# Designing a minibinder against a KstR2 domain protein

The target is the HTH-type transcriptional repressor KstR2 C-terminal domain-containing protein from Woeseiaceae.

Target sequence: MSRARNEGQSGMDAVLRYLRYHIDIMVGERGPIAIMSEIPSLKPAHRDEVLELSRQHSARFEAMLKCGIEDGSIAPCDVRMTGNAIMGSINWIPKWYHGDPEMAQAIARNFPEILTRGLLPRKT

Starting binder sequence: DLRRRLRRFRRRLRRRDGDGDDGKRIEAVLLLFLYVDPDGTIVIEVVSINDDGSLSVVEFDLTDAPDDDDLVEFYNELADAIRAARRRRR

A model of the two together, with the target as the first chain:
């Protein structure tokens, strides 16, 4: 890992970059590979393992939010509830988005701002 | 370099025999994780079940991808390979 590559990027910057790439995948030409809709067809033991790994991934996103709180780019918040709200909104996209390019652009433009507006540091 | 890593991963998806040069044969891909660190690291992790029932994680480091289009193109190639493997197993 290059220490000099992106020095000075904030936790909020990382969240916004994550959201952009995640949304691009979700609304992209191929769509998501292993989303919640495919999990029920797995054998029970595999489903349990997938759910545990998904929880671990959610914990990594929570750590990203904590990084932003520590560096001041994200207002103090309940990181578990924030992570659940953000990831739940993005993971639900395939249920209602069916490939319209104008809608994909609207999701990409609007979701990051909607999802992070409440996380902006307060000005005093 | 990403294409070479993807070719190795594709071989694990397509193998019928236990060729161990690139790792164990993949029974099923379970999920992909994306993460972005504040230092600019971008990684896709692919979580799979191998033929022997074990889990494996393969990481693709996308930090040096020139732009967003290259990241999406790589993801599309990865997704195509995974879906092709799923169709062959049906």
């Amino acid at each position: 890992m290059s220490r000099a590559r992106n020095e000075g990027q904030s936790g909020m910057d990382a969240v916004l970059r994550y959201l952009r790439y995640h949304i691009d995948i979700m609304v992209g030409e191929r769509g998501p590979i292993a989303i919640m809709s495919e999990i029920p067809s797995l054998k029970p033991a595999h489903r349990d393992e997938v759910l545990e790994l998904s929880r671990q991934h959610s914990a990594r996103f929570e750590a990203m939010l904590k990084c932003g709180i520590e560096d001041g780019s994200i207002a103090p918040c309940d990181v578990r509830m924030t992570g659940n709200a953000i990831m739940g909104s993005i993971n639900w996209i395939p249920k209602w988005y069916h490939g319209d390019p104008e809608m994909a652009q609207a999701i990409a433009r609007n979701f990051p701002e909607i999802l992070t507006r409440g996380l902006l540091p307060r000005k005093t | 370099d990403l294409r070479r890593r993807l070719r190795r991963f594709r071989r694990r998806l397509r193998r019928r025999d236990g060729d161990g040069d690139d790792g164990k044969r993949i029974e099923a891909v379970l999920l992909l994780f994306l993460y972005v660190d504040p230092d600019g690291t971008i990684v896709i992790e692919v979580v799979s079940i191998n033929d022997d029932g074990s889990l494996s994680v393969v990481e693709f480091d996308l930090t040096d991808a020139p732009d967003d289009d290259d990241l999406v193109e790589f993801y599309n190639e990865l997704a195509d390979a995974i879906r092709a493997a799923r169709r062959r197993r049906r």

All structures and outcomes here are computed rather than measured, and real binding may differ.

## The first strand and the second helix

The first variant mutates the binder from L to F at position 30, in strand 1, and from V to E at position 72, in helix 2. The modelled interface deteriorates. F30 meets target L42 just as the leucine did, while E72 loses the valine's glancing contact with target D24. Placing one carboxylate near another may be the cost. The starting sequence remains the working design.

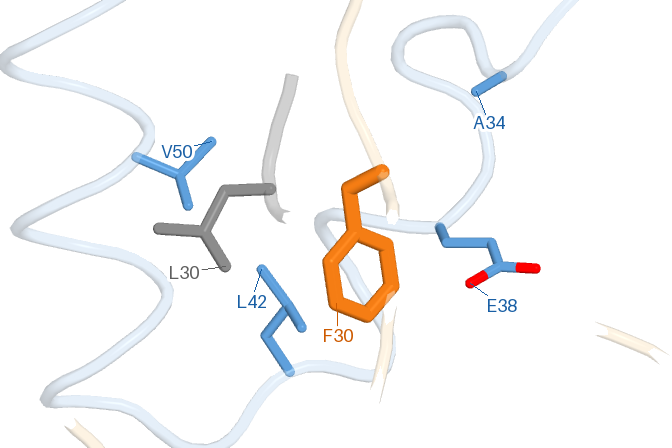
L to F at position 30, with the old side chain gray, the new one orange and target A34, E38, L42 and V50 blue. Here and below, any dashes link polar atoms that lie close in one sampled model; the discussion ignores those that don't recur across predictions.

Combining E to L at position 45, in strand 2, with Y to H at position 75, in helix 2, gives a poorer predicted binder. Binder Y75 lies against target I25, G31 and I33 and hydrogen-bonds to the backbone of G31 and I33. The shorter histidine keeps only I25, which probably matters more than the loss of a faint contact between binder E45 and target R60.

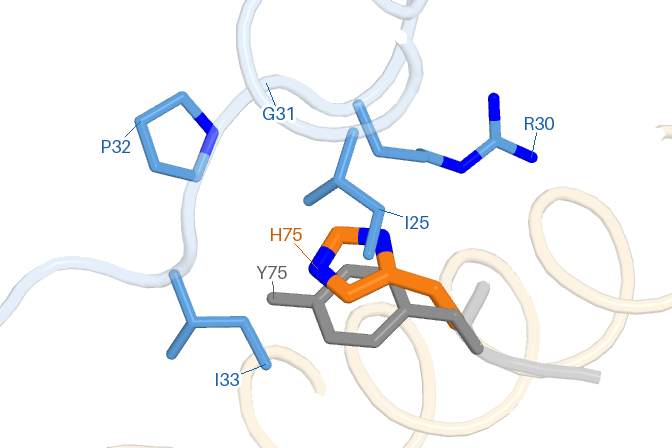
Y to H at position 75, beside target I25, G31 and I33.

The next variant has L to I at position 31, V to I at position 36, P to N at position 38 and Y to F at position 75. Predicted affinity decreases sharply, and the binder shifts. I31 gains target I35 and M36, but I36 trades target A14 and Y21 for M64, and N38, in the loop after strand 1, has no steady partner. Lacking a hydroxyl, F75 cannot make the tyrosine's hydrogen bonds. Any of these losses could contribute.

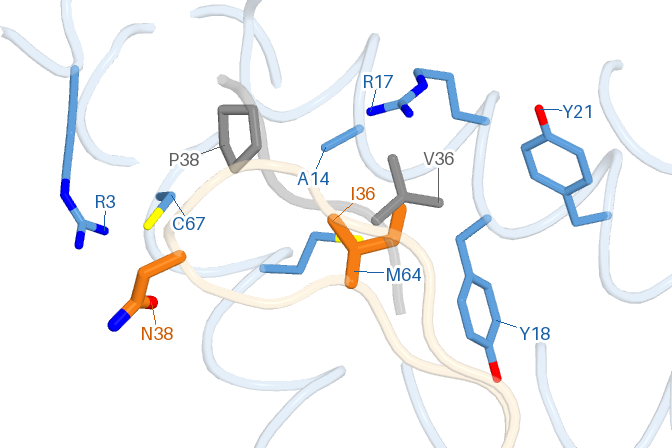
V to I at position 36 and P to N at position 38, near target A14, Y18, Y21, M64 and C67.

With L to F at position 31, Y to S at position 35, Y to H at position 75 and A to M at position 79, the modelled interface deteriorates. The binder shifts again. F31 reaches target V50, but S35 only grazes target R60, and H75 again holds just target I25. M79 loses the alanine's contacts with target R30 and I33, suggesting little room for a long side chain there.

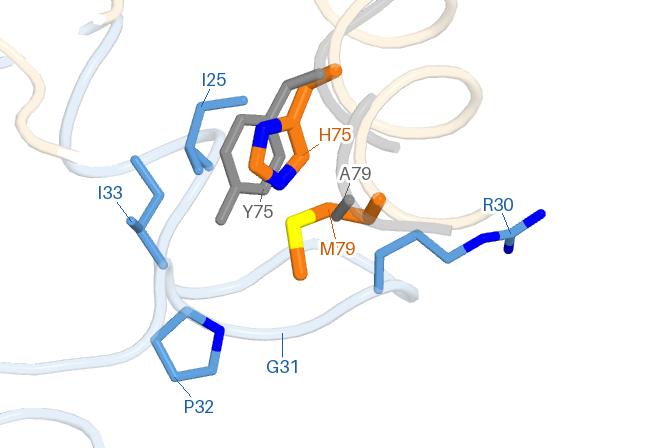
Y to H at position 75 and A to M at position 79, with target I25, R30 and I33.

## The first strand and its adjoining loop

Mutating P to V at position 38 and I to V at position 42 increases predicted affinity, and this variant becomes the working design. The contacts do not explain the gain: V38 keeps target C67 but loses A14 in this model, and V42, in strand 2, still meets target Y21. Replacing the rigid proline may let the loop settle more comfortably.

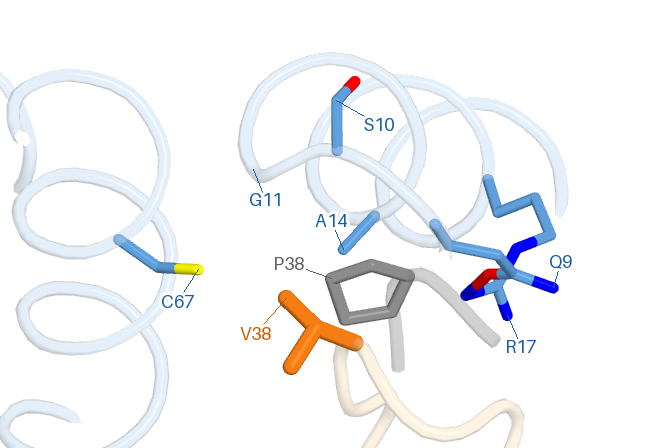
P to V at position 38, near target A14, R17 and C67.

A variant with L to M at positions 31 and 32, D to N at position 39 and A to D at position 79 is a far poorer predicted binder. It cannot be placed reliably on the target, so its contacts are unknown. In the working design, L32 and A79 both rest against target I33, and a charge at position 79 would plausibly suit that nonpolar neighbor badly.

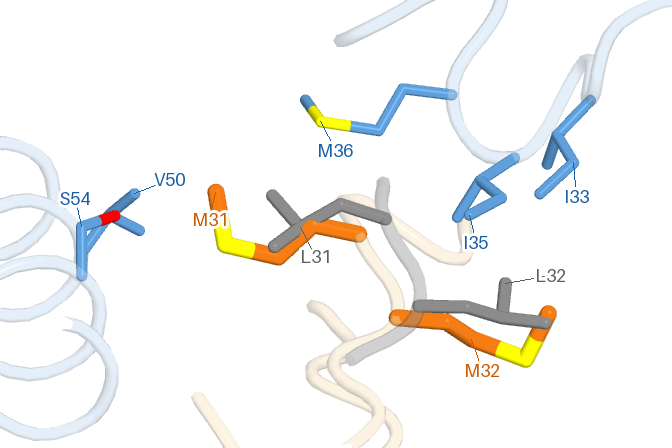
L to M at positions 31 and 32, with target I33, I35, M36 and V50.

After Y to D at position 35 and R to K at position 83, the modelled interface improves, and both mutations are carried forward. The tyrosine simply leaned on target H57 and R60, whereas D35 hydrogen-bonds to H57 and forms a salt bridge with R60. K83, in helix 2, keeps target I33 and the bond to the R30 backbone but loses the bond to P32. Charge pairing at position 35 is the likelier source of the gain, although it is not tested alone.

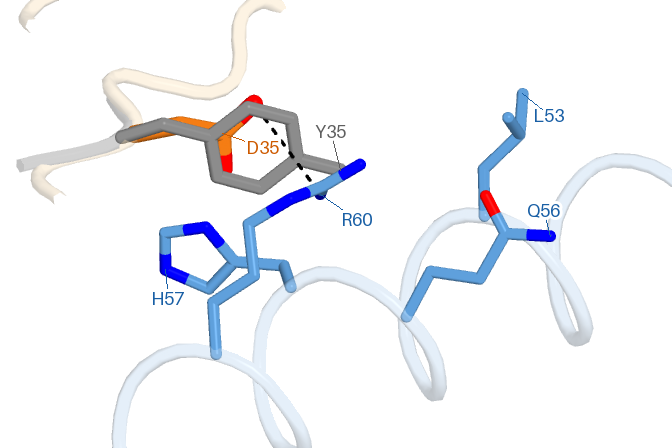
Y to D at position 35, beside target H57 and R60.

Next come L to H at position 34 and V to Y at position 47. Predicted affinity decreases greatly, and no dependable binding arrangement emerges. Binder L34 had nestled against target Y21 and H22, and binder V47, in strand 2, against target L53. A polar ring at the first site or a much bulkier side chain at the second may spoil the fit.

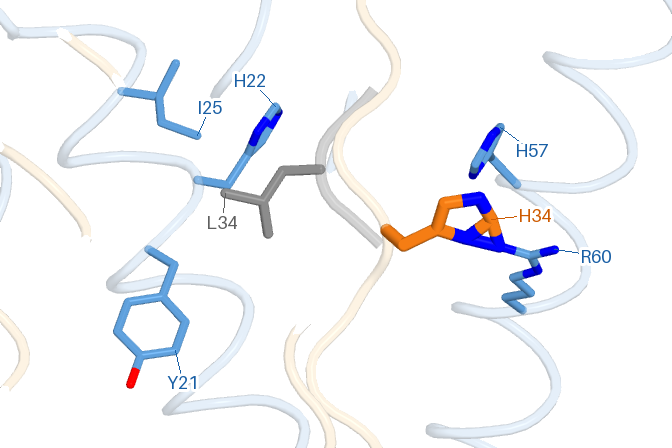
L to H at position 34, among target Y21, H22, I25 and H57.

Pairing V to P at position 38 with K to L at position 83 makes a much poorer predicted binder. In the current working design, V38 touches target A14, M64 and C67, and proline gives up A14. L83 still meets target I33, but its hydrocarbon side chain cannot hydrogen-bond to the R30 backbone. The result fits a preference for valine in the loop, for a donor at position 83, or both.

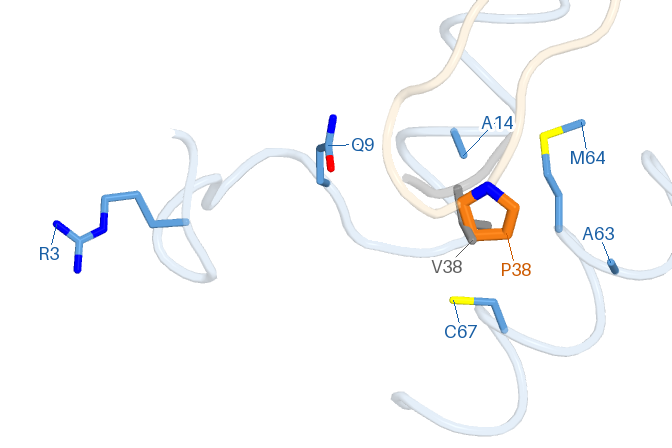
V to P at position 38, near target A14, M64 and C67.

With L to V at position 32 and D to F at position 35, predicted affinity decreases. V32 retains target I33. F35 lies against target H57 and R60 much as the original tyrosine did, without the aspartate's hydrogen bond or salt bridge. This strengthens the inference that the patch favors an acid over an aromatic ring.

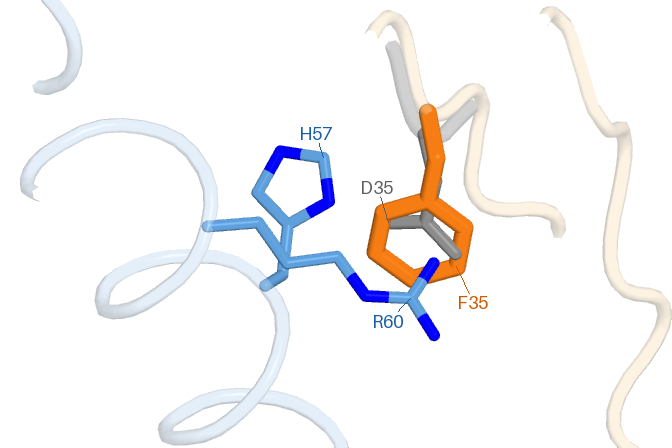
D to F at position 35, facing target H57 and R60.

## Across the helix and the sheet

When L to K at position 32 accompanies N to Y at position 76, the modelled interface deteriorates markedly. Y76 keeps target R30 and adds a hydrogen bond to the E29 backbone, and K32 still reaches target I33, so the local contacts show no obvious loss. Holding a charged lysine against an isoleucine may be costly. Nearby, binder L34 also loses its backbone hydrogen bond to target H22.

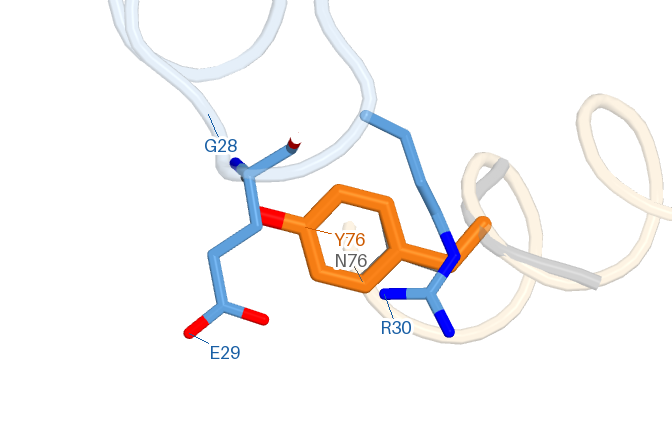
N to Y at position 76, beside target G28, E29 and R30.

Another variant carries V to I at position 29, F to T at position 33, S to A at position 54 and D to E at position 68. Predicted affinity decreases steeply. Binder F33 spans target L53, S54 and H57, while the small threonine reaches only H57. E68 keeps the salt bridge to target R20, but loses the hydrogen bond to Y21 and approaches the like charge of D24. Positions 29 and 54 had only marginal contacts and seem less likely causes.

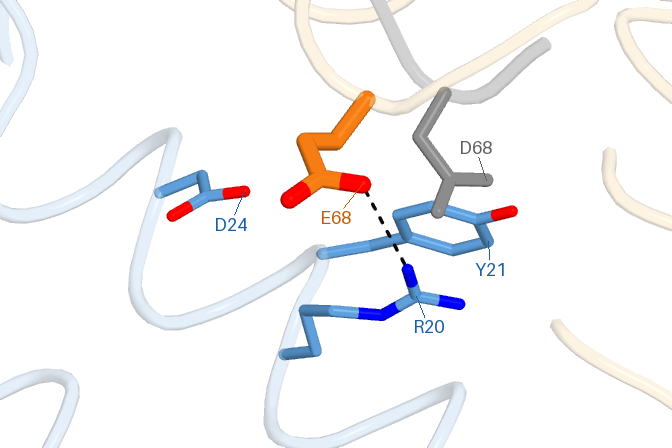
D to E at position 68, with target R20, Y21 and D24.

Introducing V to T at position 38 and Y to W at position 75 yields a far poorer predicted binder. Threonine resembles valine in shape but is more polar, and it keeps target C67 while losing A14 and M64. W75 preserves the bond to the target G31 backbone and touches I25 and I33. The visible losses point toward the loop, though the larger ring may also be responsible.

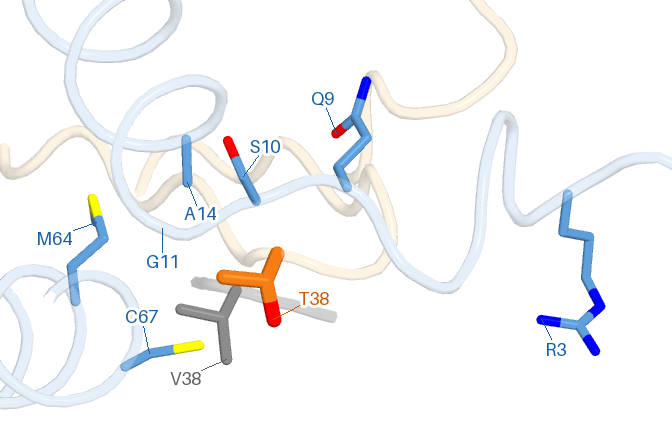
V to T at position 38, near target A14, M64 and C67.

## The third strand and the rim of the interface

With L to K at position 34, D to E at position 37, L to F at position 55 and R to A at position 86, the modelled interface deteriorates severely. The binder's placement becomes uncertain. Previously L55, in strand 3, met target H46 and E49, R86 met target I35, and D37 skimmed target A14. Position 34, beside target Y21 and H22, is a natural suspect because placement also failed with histidine there, but neither variant isolates it.

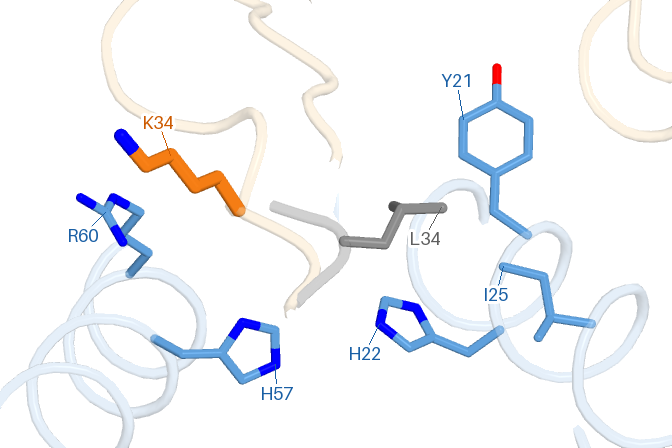
L to K at position 34, with the variant laid onto the earlier design's pose near target Y21, H22 and I25.

The next set is A to R at position 28, E to Q at position 45, G to D at position 53 and V to L at position 72. This is a better predicted binder and becomes the working design. R28 forms a salt bridge with target E38, where alanine had no stable contact. D53, in strand 3, pairs with target K43 and keeps the backbone hydrogen bond to H46. L72 sits more fully against target D24, while Q45 stays marginal. Complementary charges and closer packing plausibly share the credit.

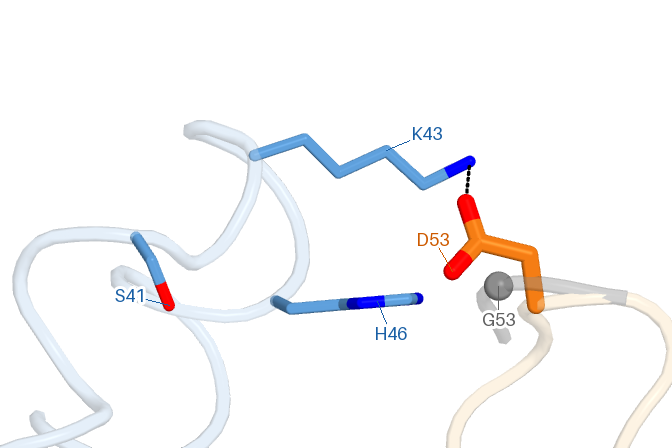
G to D at position 53, beside target S41, K43 and H46.

Making F to L at position 33, I to L at position 49, A to E at position 65 and D to S at position 67 leaves predicted affinity essentially unchanged, so the working design stays. E65, in a loop, gains a salt bridge with target R17, but L33 loses target S54 and binder D68 lets go of target Y21. Contacts at positions 49 and 67 remain faint or absent. Gains and losses may cancel.

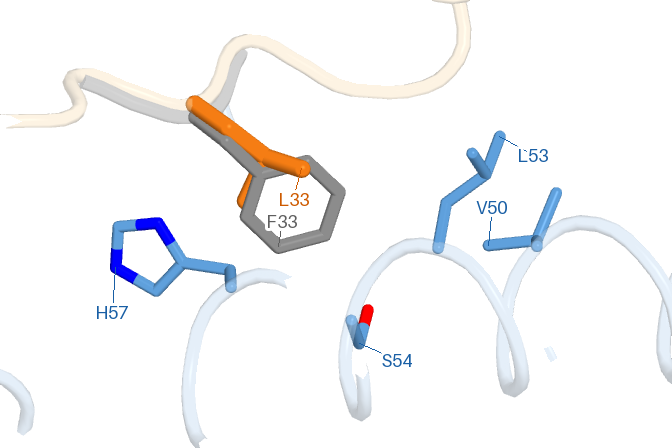
F to L at position 33, with target V50, L53, S54 and H57.

## What the target wants from a binder

The best design overall is a far better predicted binder than the start. It carries the new residues R28, D35, V38, V42, Q45, D53, L72 and K83.

Final binder sequence: DLRRRLRRFRRRLRRRDGDGDDGKRIERVLLLFLDVDVDGTVVIQVVSINDDDSLSVVEFDLTDAPDDDDLLEFYNELADAIKAARRRRR

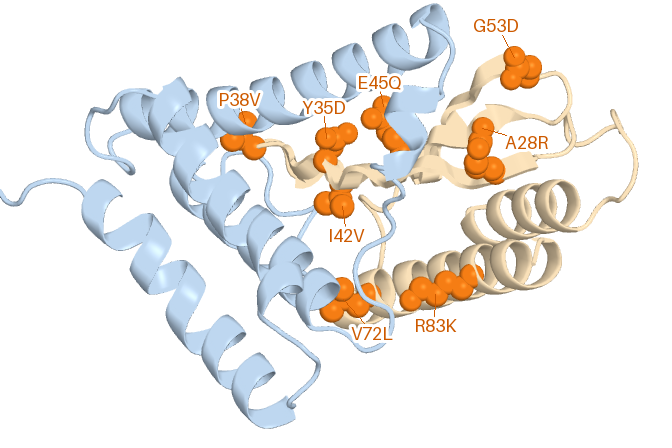
The final complex, with the target pale blue, the binder pale orange and side chains that differ from the start as orange spheres.

Because mutations always came in groups, preferences at single positions are inferences. Along strand 1 and its loop, the predictions favor nonpolar side chains: L32 against target I33, F33 or perhaps leucine against target L53 and H57, L34 against target Y21 and H22, V36 against target Y18 and Y21, and V38 against target A14, M64 and C67. Binder L30 adds backbone pairing with target I35.

On helix 2, they favor tyrosine at position 75, which bonds to the target G31 backbone, a small residue at position 79, and a hydrogen-bond donor at position 83 for the target R30 backbone. Around this core they favor matched charges: binder D35, D53, D68 and D80 with target R60, K43, R20 and R30 respectively, and binder R28 with target E38.

The predictions disfavor variants that put polar or charged side chains at binder positions 32, 33, 34 or 38, replace Y75 even with another aromatic residue, enlarge A79, or give up the acid at position 35.